# Editing a minibinder against antibiotic biosynthesis monooxygenase

The target is antibiotic biosynthesis monooxygenase from Pseudomonadota.

Target sequence: MSEQTARMSFISRMTVKSEKEAEFIRLAKALTEKVHAHEPDTLIYQFYRLREPHRFAVVESFTSEQAEHEHQNTEHFKALAPGLVDCLDGPYVREYLDPLEP

Starting minibinder: MVSLEEILAKLAKRVEETGSEELKIALGLVKFYFYQNGVEELSEEQIEKAEEKFKDDSDAVKKIVKLVKEQYKELQ

Structure prediction before any mutation:
Amino acid sequence: MSEQTARMSFISRMTVKSEKEAEFIRLAKALTEKVHAHEPDTLIYQFYRLREPHRFAVVESFTSEQAEHEHQNTEHFKALAPGLVDCLDGPYVREYLDPLEP
Amino acid sequence: MVSLEEILAKLAKRVEETGSEELKIALGLVKFYFYQNGVEELSEEQIEKAEEKFKDDSDAVKKIVKLVKEQYKELQ
Repeated sequence: MSEQTARMSFISRMTVKSEKEAEFIRLAKALTEKVHAHEPDTLIYQFYRLREPHRFAVVESFTSEQAEHEHQNTEHFKALAPGLVDCLDGPYVREYLDPLEP
Repeated sequence: MVSLEEILAKLAKRVEETGSEELKIALGLVKFYFYQNGVEELSEEQIEKAEEKFKDDSDAVKKIVKLVKEQYKELQ
């Protein structure tokens, strides 16, 4: 019987203002680089283009809910995330993901 | 009925009028918090949760949360 993992995973889908798409991509890459470099408990952190124009998603996975909390308390998150939010055309939609295994 | 987007739009205008980059950054963090929690209509409970979430954050962030609360009370 597989033990259920305690990790926290989600996908967030968003629309970006067309005139701010280049800035969004720049900030997303910068944030991703910092996350990969400094957050060993962030297992997946990847932005994607969706196939509809100006639509993007980010897939995030953390070893725990506490790890996700710490991610949001990092200096790089606090420095970069507000600019990403400023690029959005409205709120983003988060969907939590549970692994099919345990 | 108190719309989160209506409050955020009013605060964005007020923050821009101050010229404060620090407050603009703080507003972004508070917007992120509410968006990640799927908030569309703001309630007193959600404001209290935001106050607790940000209680040890910068003065700018705490000021934004206070402004959200003030705007909420005005629109009730």

All structures and binding effects here are computed predictions, not laboratory measurements.

## Helix 2 and the loop after it

With K24N, the first candidate is predicted to bind about as tightly as the starting design. The binder's K24, on helix 2, only grazes target D86, and asparagine makes no lasting contact, so that pairing of charges seems to contribute little. The edit is dropped.

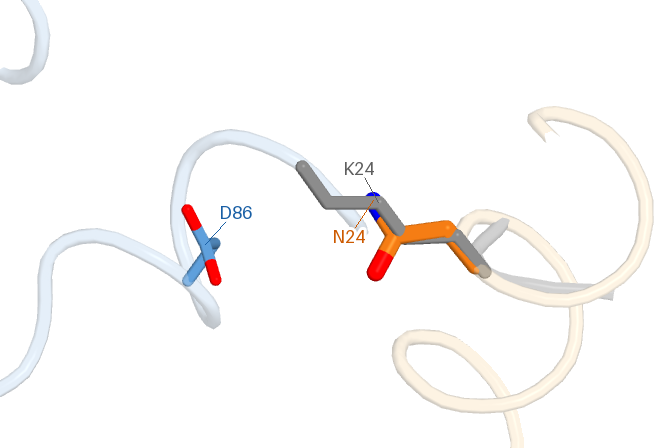
K24N near target D86, with the old side chain gray, the new one orange and the target blue. Throughout, dashed lines are the polar contacts of just the one model drawn; the discussion ignores those that don't recur across predictions.

I25K with E40R: a better binder, by prediction. Binder position 25 rests against target P82 either way. In the loop, E40 has no stable contact, whereas R40 lies against target P91 and hydrogen-bonds to the backbone of target Y92. Arginine's reach and hydrogen-bond donors probably explain the gain, though the edits are not tested separately. Both carry forward into the best design so far.

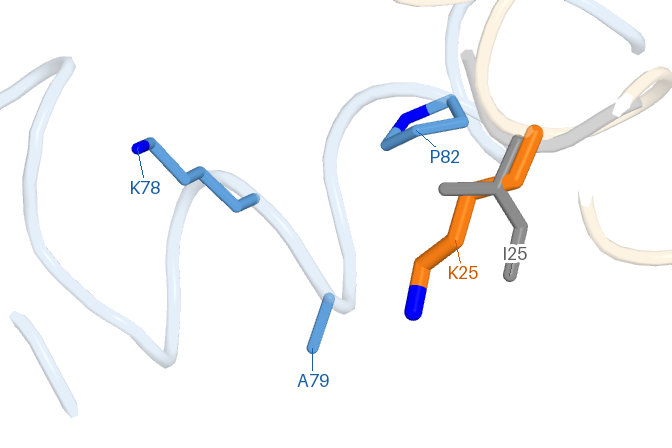
I25K beside target K78, A79 and P82.

## The edges of the interface and the helices behind it

With K53Y and Q71E, the binder's modelled hold tightens. On helix 3, K53 brushes target Q72, and tyrosine brushes both H69 and Q72. Binder position 71, on helix 4, stays out of contact. Elsewhere, binder D57 gains a salt bridge to target K78, so the benefit may be indirect. Both edits stay.

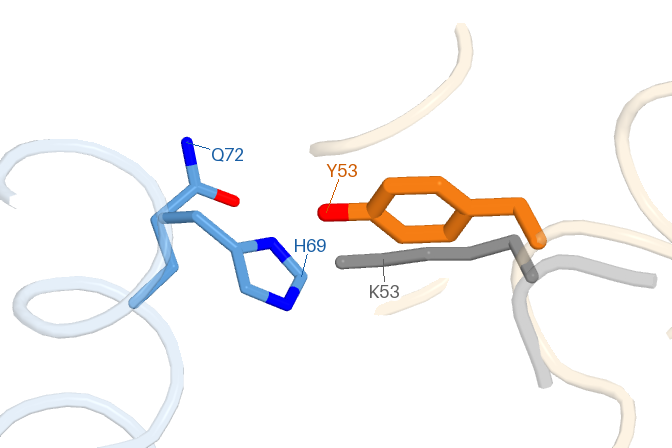
K53Y beside target H69 and Q72.

With L27A and Q46K, the candidate is expected to bind about as tightly as the best design so far. Neither position engages the target before or after. Binder Y53 settles against target H69 while binder E5 leaves target P91, and the edits are set aside.

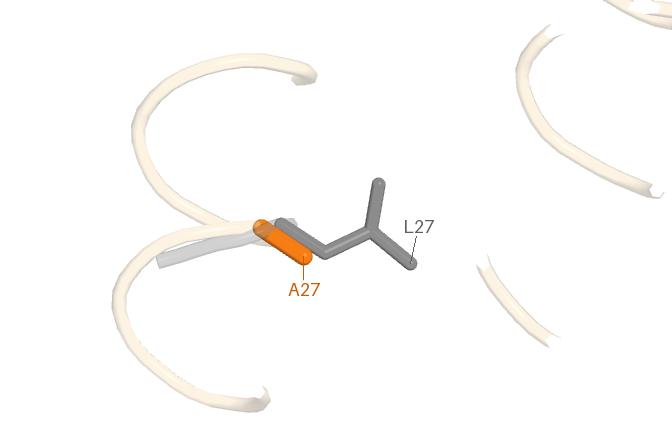
L27A, with no target residue close enough to draw.

K25N: essentially no change in predicted binding. Asparagine meets target P82 as lysine and isoleucine do, suggesting that this contact accepts quite different side chains. Binder Y53 again moves against target H69 without evident benefit. K25 stays.

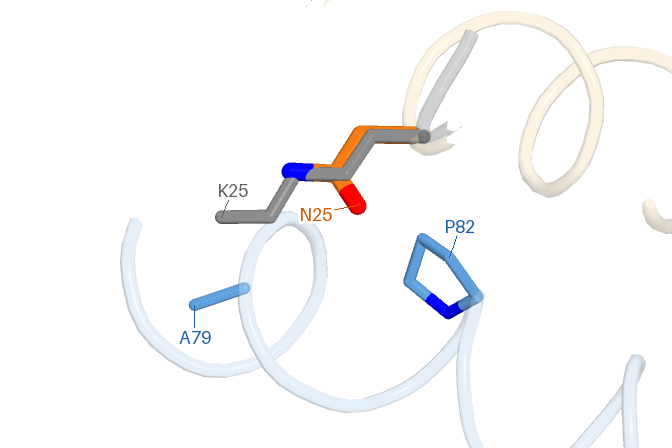
K25N beside target A79 and P82.

With I47L and V65I, the computed hold is about the same. These conservative swaps on helices 3 and 4 neither make nor remove a lasting target contact, and neither is kept.

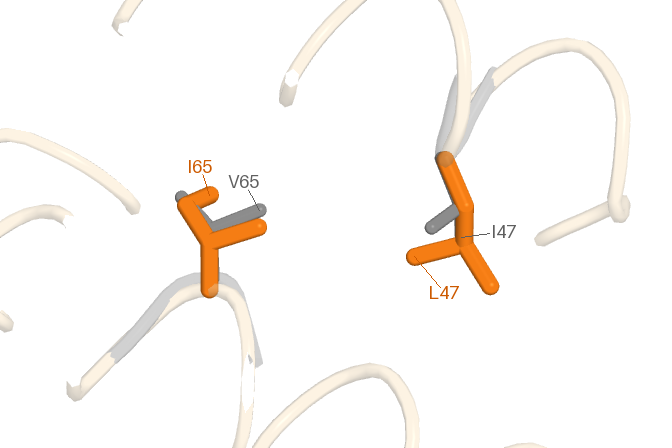
I47L and V65I, with no target residue within drawing range.

## The face of helix 2 and its surroundings

With G28F and D57W, the binder is predicted to bind far less tightly. Binder G28 sits just within reach of target P82 and V85, and D57 supplies the salt bridge to target K78. The candidate cannot be placed reliably, so its contacts are unknown. A ring may not fit where glycine sits, and tryptophan cannot replace a negative charge. Both edits are discarded.

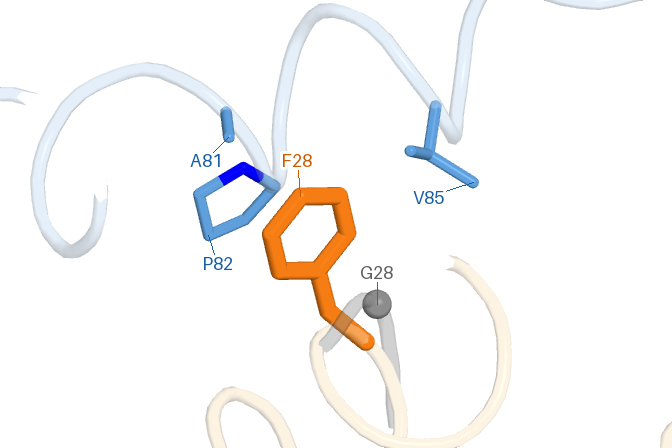
G28F beside target A81, P82 and V85.

L29I with Q36Y: a far worse binder in the prediction. Binder L29 normally leans on target K78 and P82, while Q36 hydrogen-bonds to target Q72 and R94. No trustworthy arrangement emerges for the candidate. Tyrosine may be too bulky for glutamine's polar site, or isoleucine's branching may spoil the fit. L29 and Q36 stay.

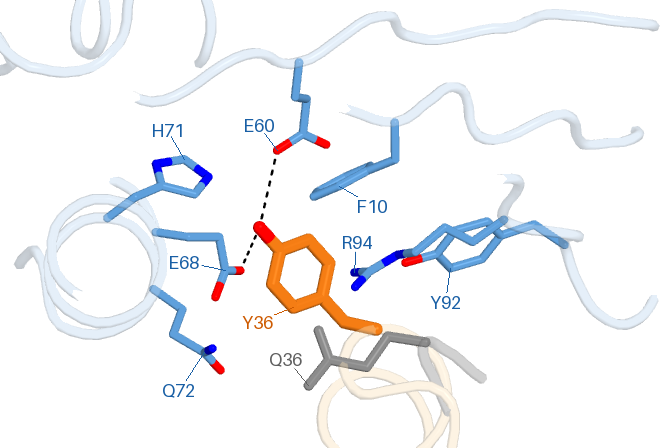
Q36Y among target residues including E68, Q72, Y92 and R94.

With Y35N and R40Q, the modelled hold loosens greatly. Binder Y35 spreads across target L88, G90, P91 and Y92, but the smaller asparagine reaches only P91 and Y92. Glutamine at 40 loses arginine's packing and backbone hydrogen bond, and binder E5 also leaves P91. This stretch of the target appears to reward broad coverage, and neither edit is kept.

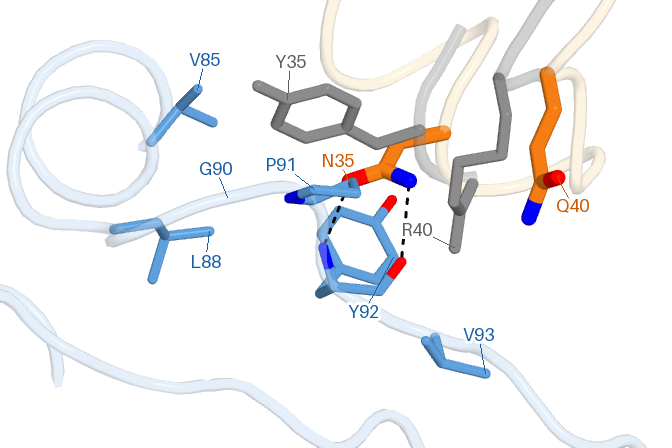
Y35N and R40Q along target L88, G90, P91 and Y92.

With K31R and F32S, the candidate is expected to bind much less tightly. Binder K31 lies against target V85, and F32 sits among target Q72, F77, V85 and Y92. The new placement is uncertain. Small, polar serine plausibly leaves that largely hydrophobic patch uncovered, though arginine may share the blame. Both edits are dropped.

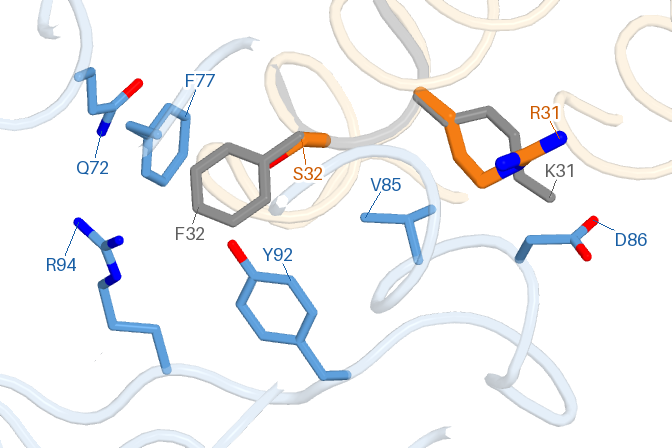
F32S and K31R laid onto the earlier design's pose, near target Q72, F77, V85 and Y92.

I47L alone: no real change in computed binding. As when it is paired with V65I, this helix 3 position has no persistent contact with the target. I47 stays.

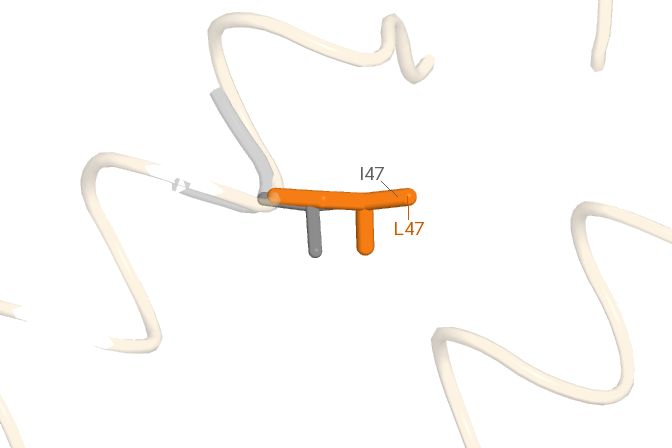
I47L, with no target residue near enough to show.

With L29M, the predicted hold loosens. Methionine keeps target P82 but trades K78 for F77. Binder Q36 also loses its hydrogen bond to target R94, and binder D57 its salt bridge to K78. The longer side chain may shift the interface enough to disrupt those polar pairings, so leucine remains.

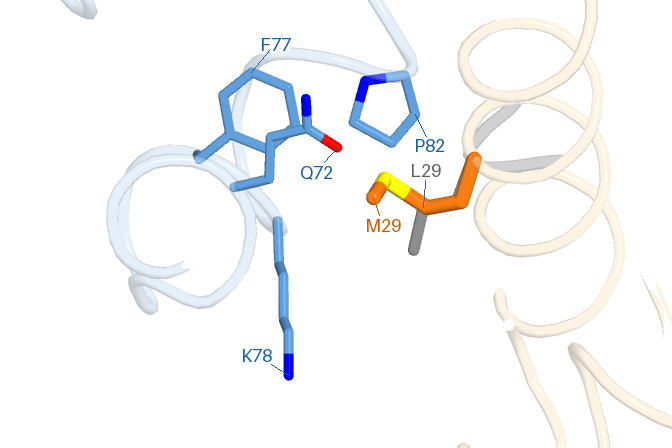
L29M beside target Q72, F77, K78 and P82.

## The target's P91 loop and F77–V85 patch

With E5M, the binder is modelled as binding about as tightly. Both glutamate and methionine at this helix 1 position touch target P91, so the charge seems unimportant to that contact. E5 is retained.

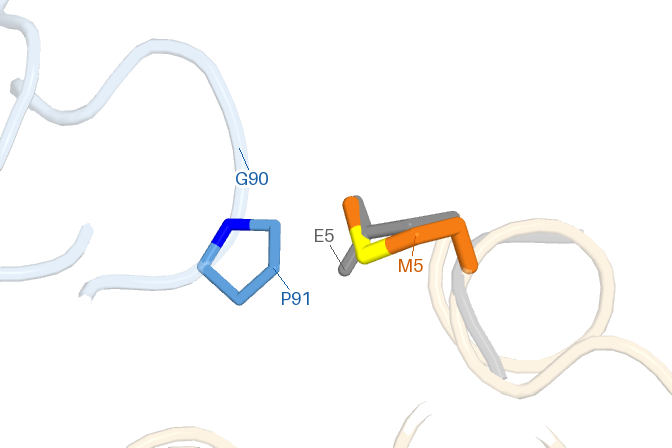
E5M beside target G90 and P91.

L29Y with F32L: a much worse predicted binder. Tyrosine at 29 keeps target K78 but loses P82. Leucine at 32 keeps target F77 and V85 but loses Q72 and Y92. The salt bridge from binder D57 disappears, as it does with L29M, hinting that position 29 handles longer side chains poorly. The edits' effects cannot be separated here, and neither carries forward.

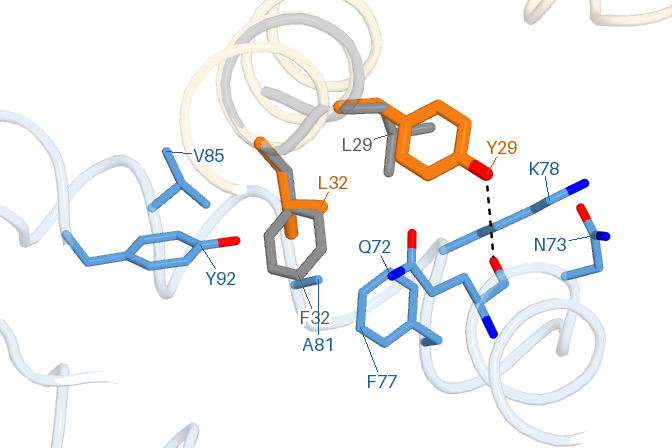
F32L and L29Y near target Q72, F77, K78, V85 and Y92.

With K31M and Y53M, the computed hold loosens sharply. In the best design so far, K31 rests on target V85 and Y53 only skims target H69 and Q72. The candidate has no dependable placement, and those modest contacts do not explain so large a loss. Both edits are discarded.

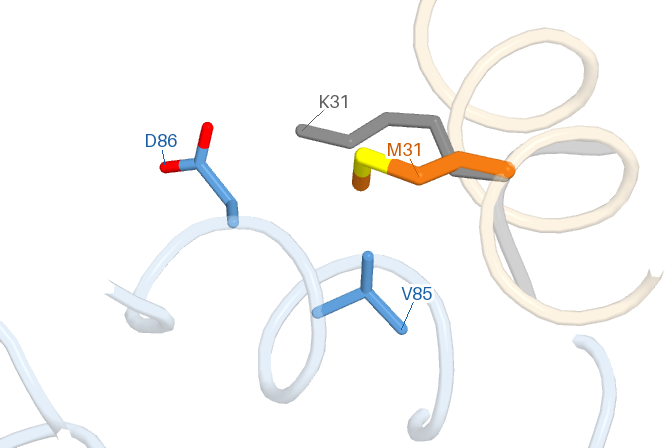
K31M laid onto the earlier design's pose, beside target V85 and D86.

With E5R and R40L, the binder is predicted to bind less tightly. Position 5 loses target P91, while leucine at 40 only grazes it and has no side-chain donor for the backbone of target Y92. Binder Y53 gains contact with target H69, which apparently cannot offset the weaker grip on the loop. Neither edit stays.

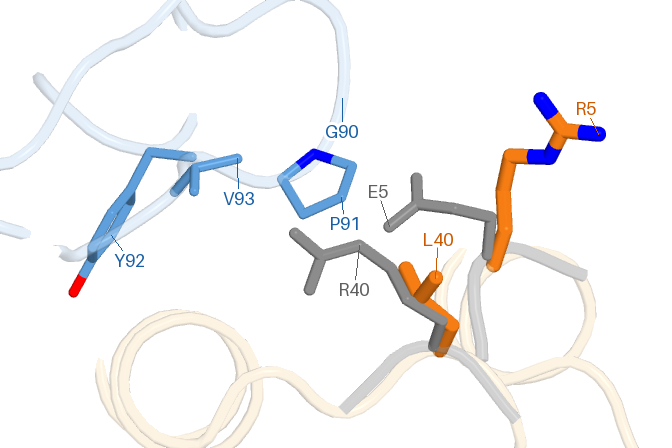
R40L and E5R near target G90, P91, Y92 and V93.

F32I: a far better binder, by prediction. Isoleucine keeps target F77 and V85, gives up Q72 and Y92, and picks up A81. Binder Q36 now also lies against target R94, and binder Y53 against target H69. Isoleucine branches close to the backbone, which may let it nestle against the target helix better than a flat ring does. Leucine does not reach A81, although its pairing with L29Y clouds that comparison. F32I is kept.

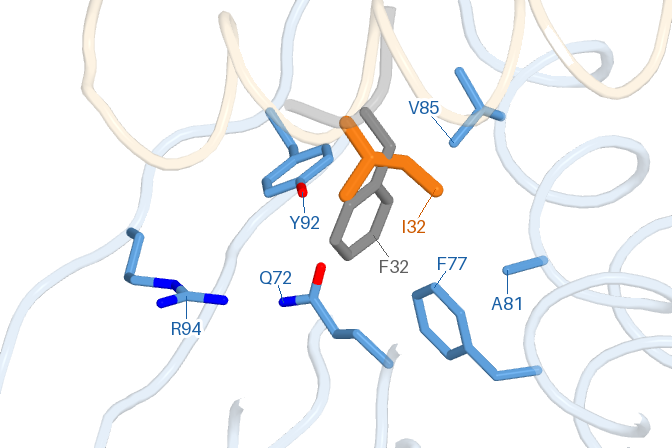
F32I among target Q72, F77, A81, V85, Y92 and R94.

## The whole interface

The best design overall carries I25K, F32I, E40R, K53Y and Q71E, and is predicted to bind far better than the starting minibinder.

Final sequence: MVSLEEILAKLAKRVEETGSEELKKALGLVKIYFYQNGVRELSEEQIEKAEEYFKDDSDAVKKIVKLVKEEYKELQ

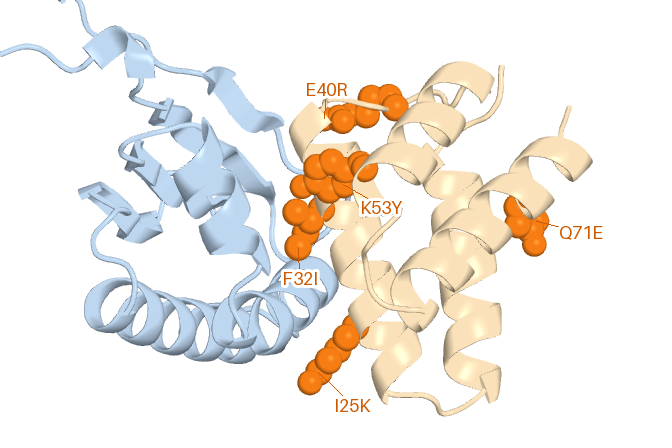
The final complex, with the target pale blue, the binder pale orange and side chains that differ from the start as orange spheres.

The predictions favor a binder whose helix 2 brings compact hydrophobic side chains to target F77, A81, P82 and V85. Isoleucine at 32 and leucine at 29 have the clearest support, since each is compared through a single edit. Glycine at 28 and lysine at 31 look worth preserving, though that evidence comes from paired edits.

Around this center, again judging from paired edits, the predictions favor a broad aromatic side chain at binder 35 over the target's G90–Y92 loop, and arginine at 40 to reach that loop's backbone. The favored design also has glutamine at 36 for target Q72 and R94, aspartate at 57 for target K78, and tyrosine at 53 beside target H69.

Binder positions 5, 24 and 25 tolerate some change, and conservative swaps away from the interface offer no predicted gain. The changes to avoid, as far as these candidates show, are added bulk at 28, 29 or 36, small polar side chains at 32 or 35, and the loss of arginine at 40 or the negative charge at 57.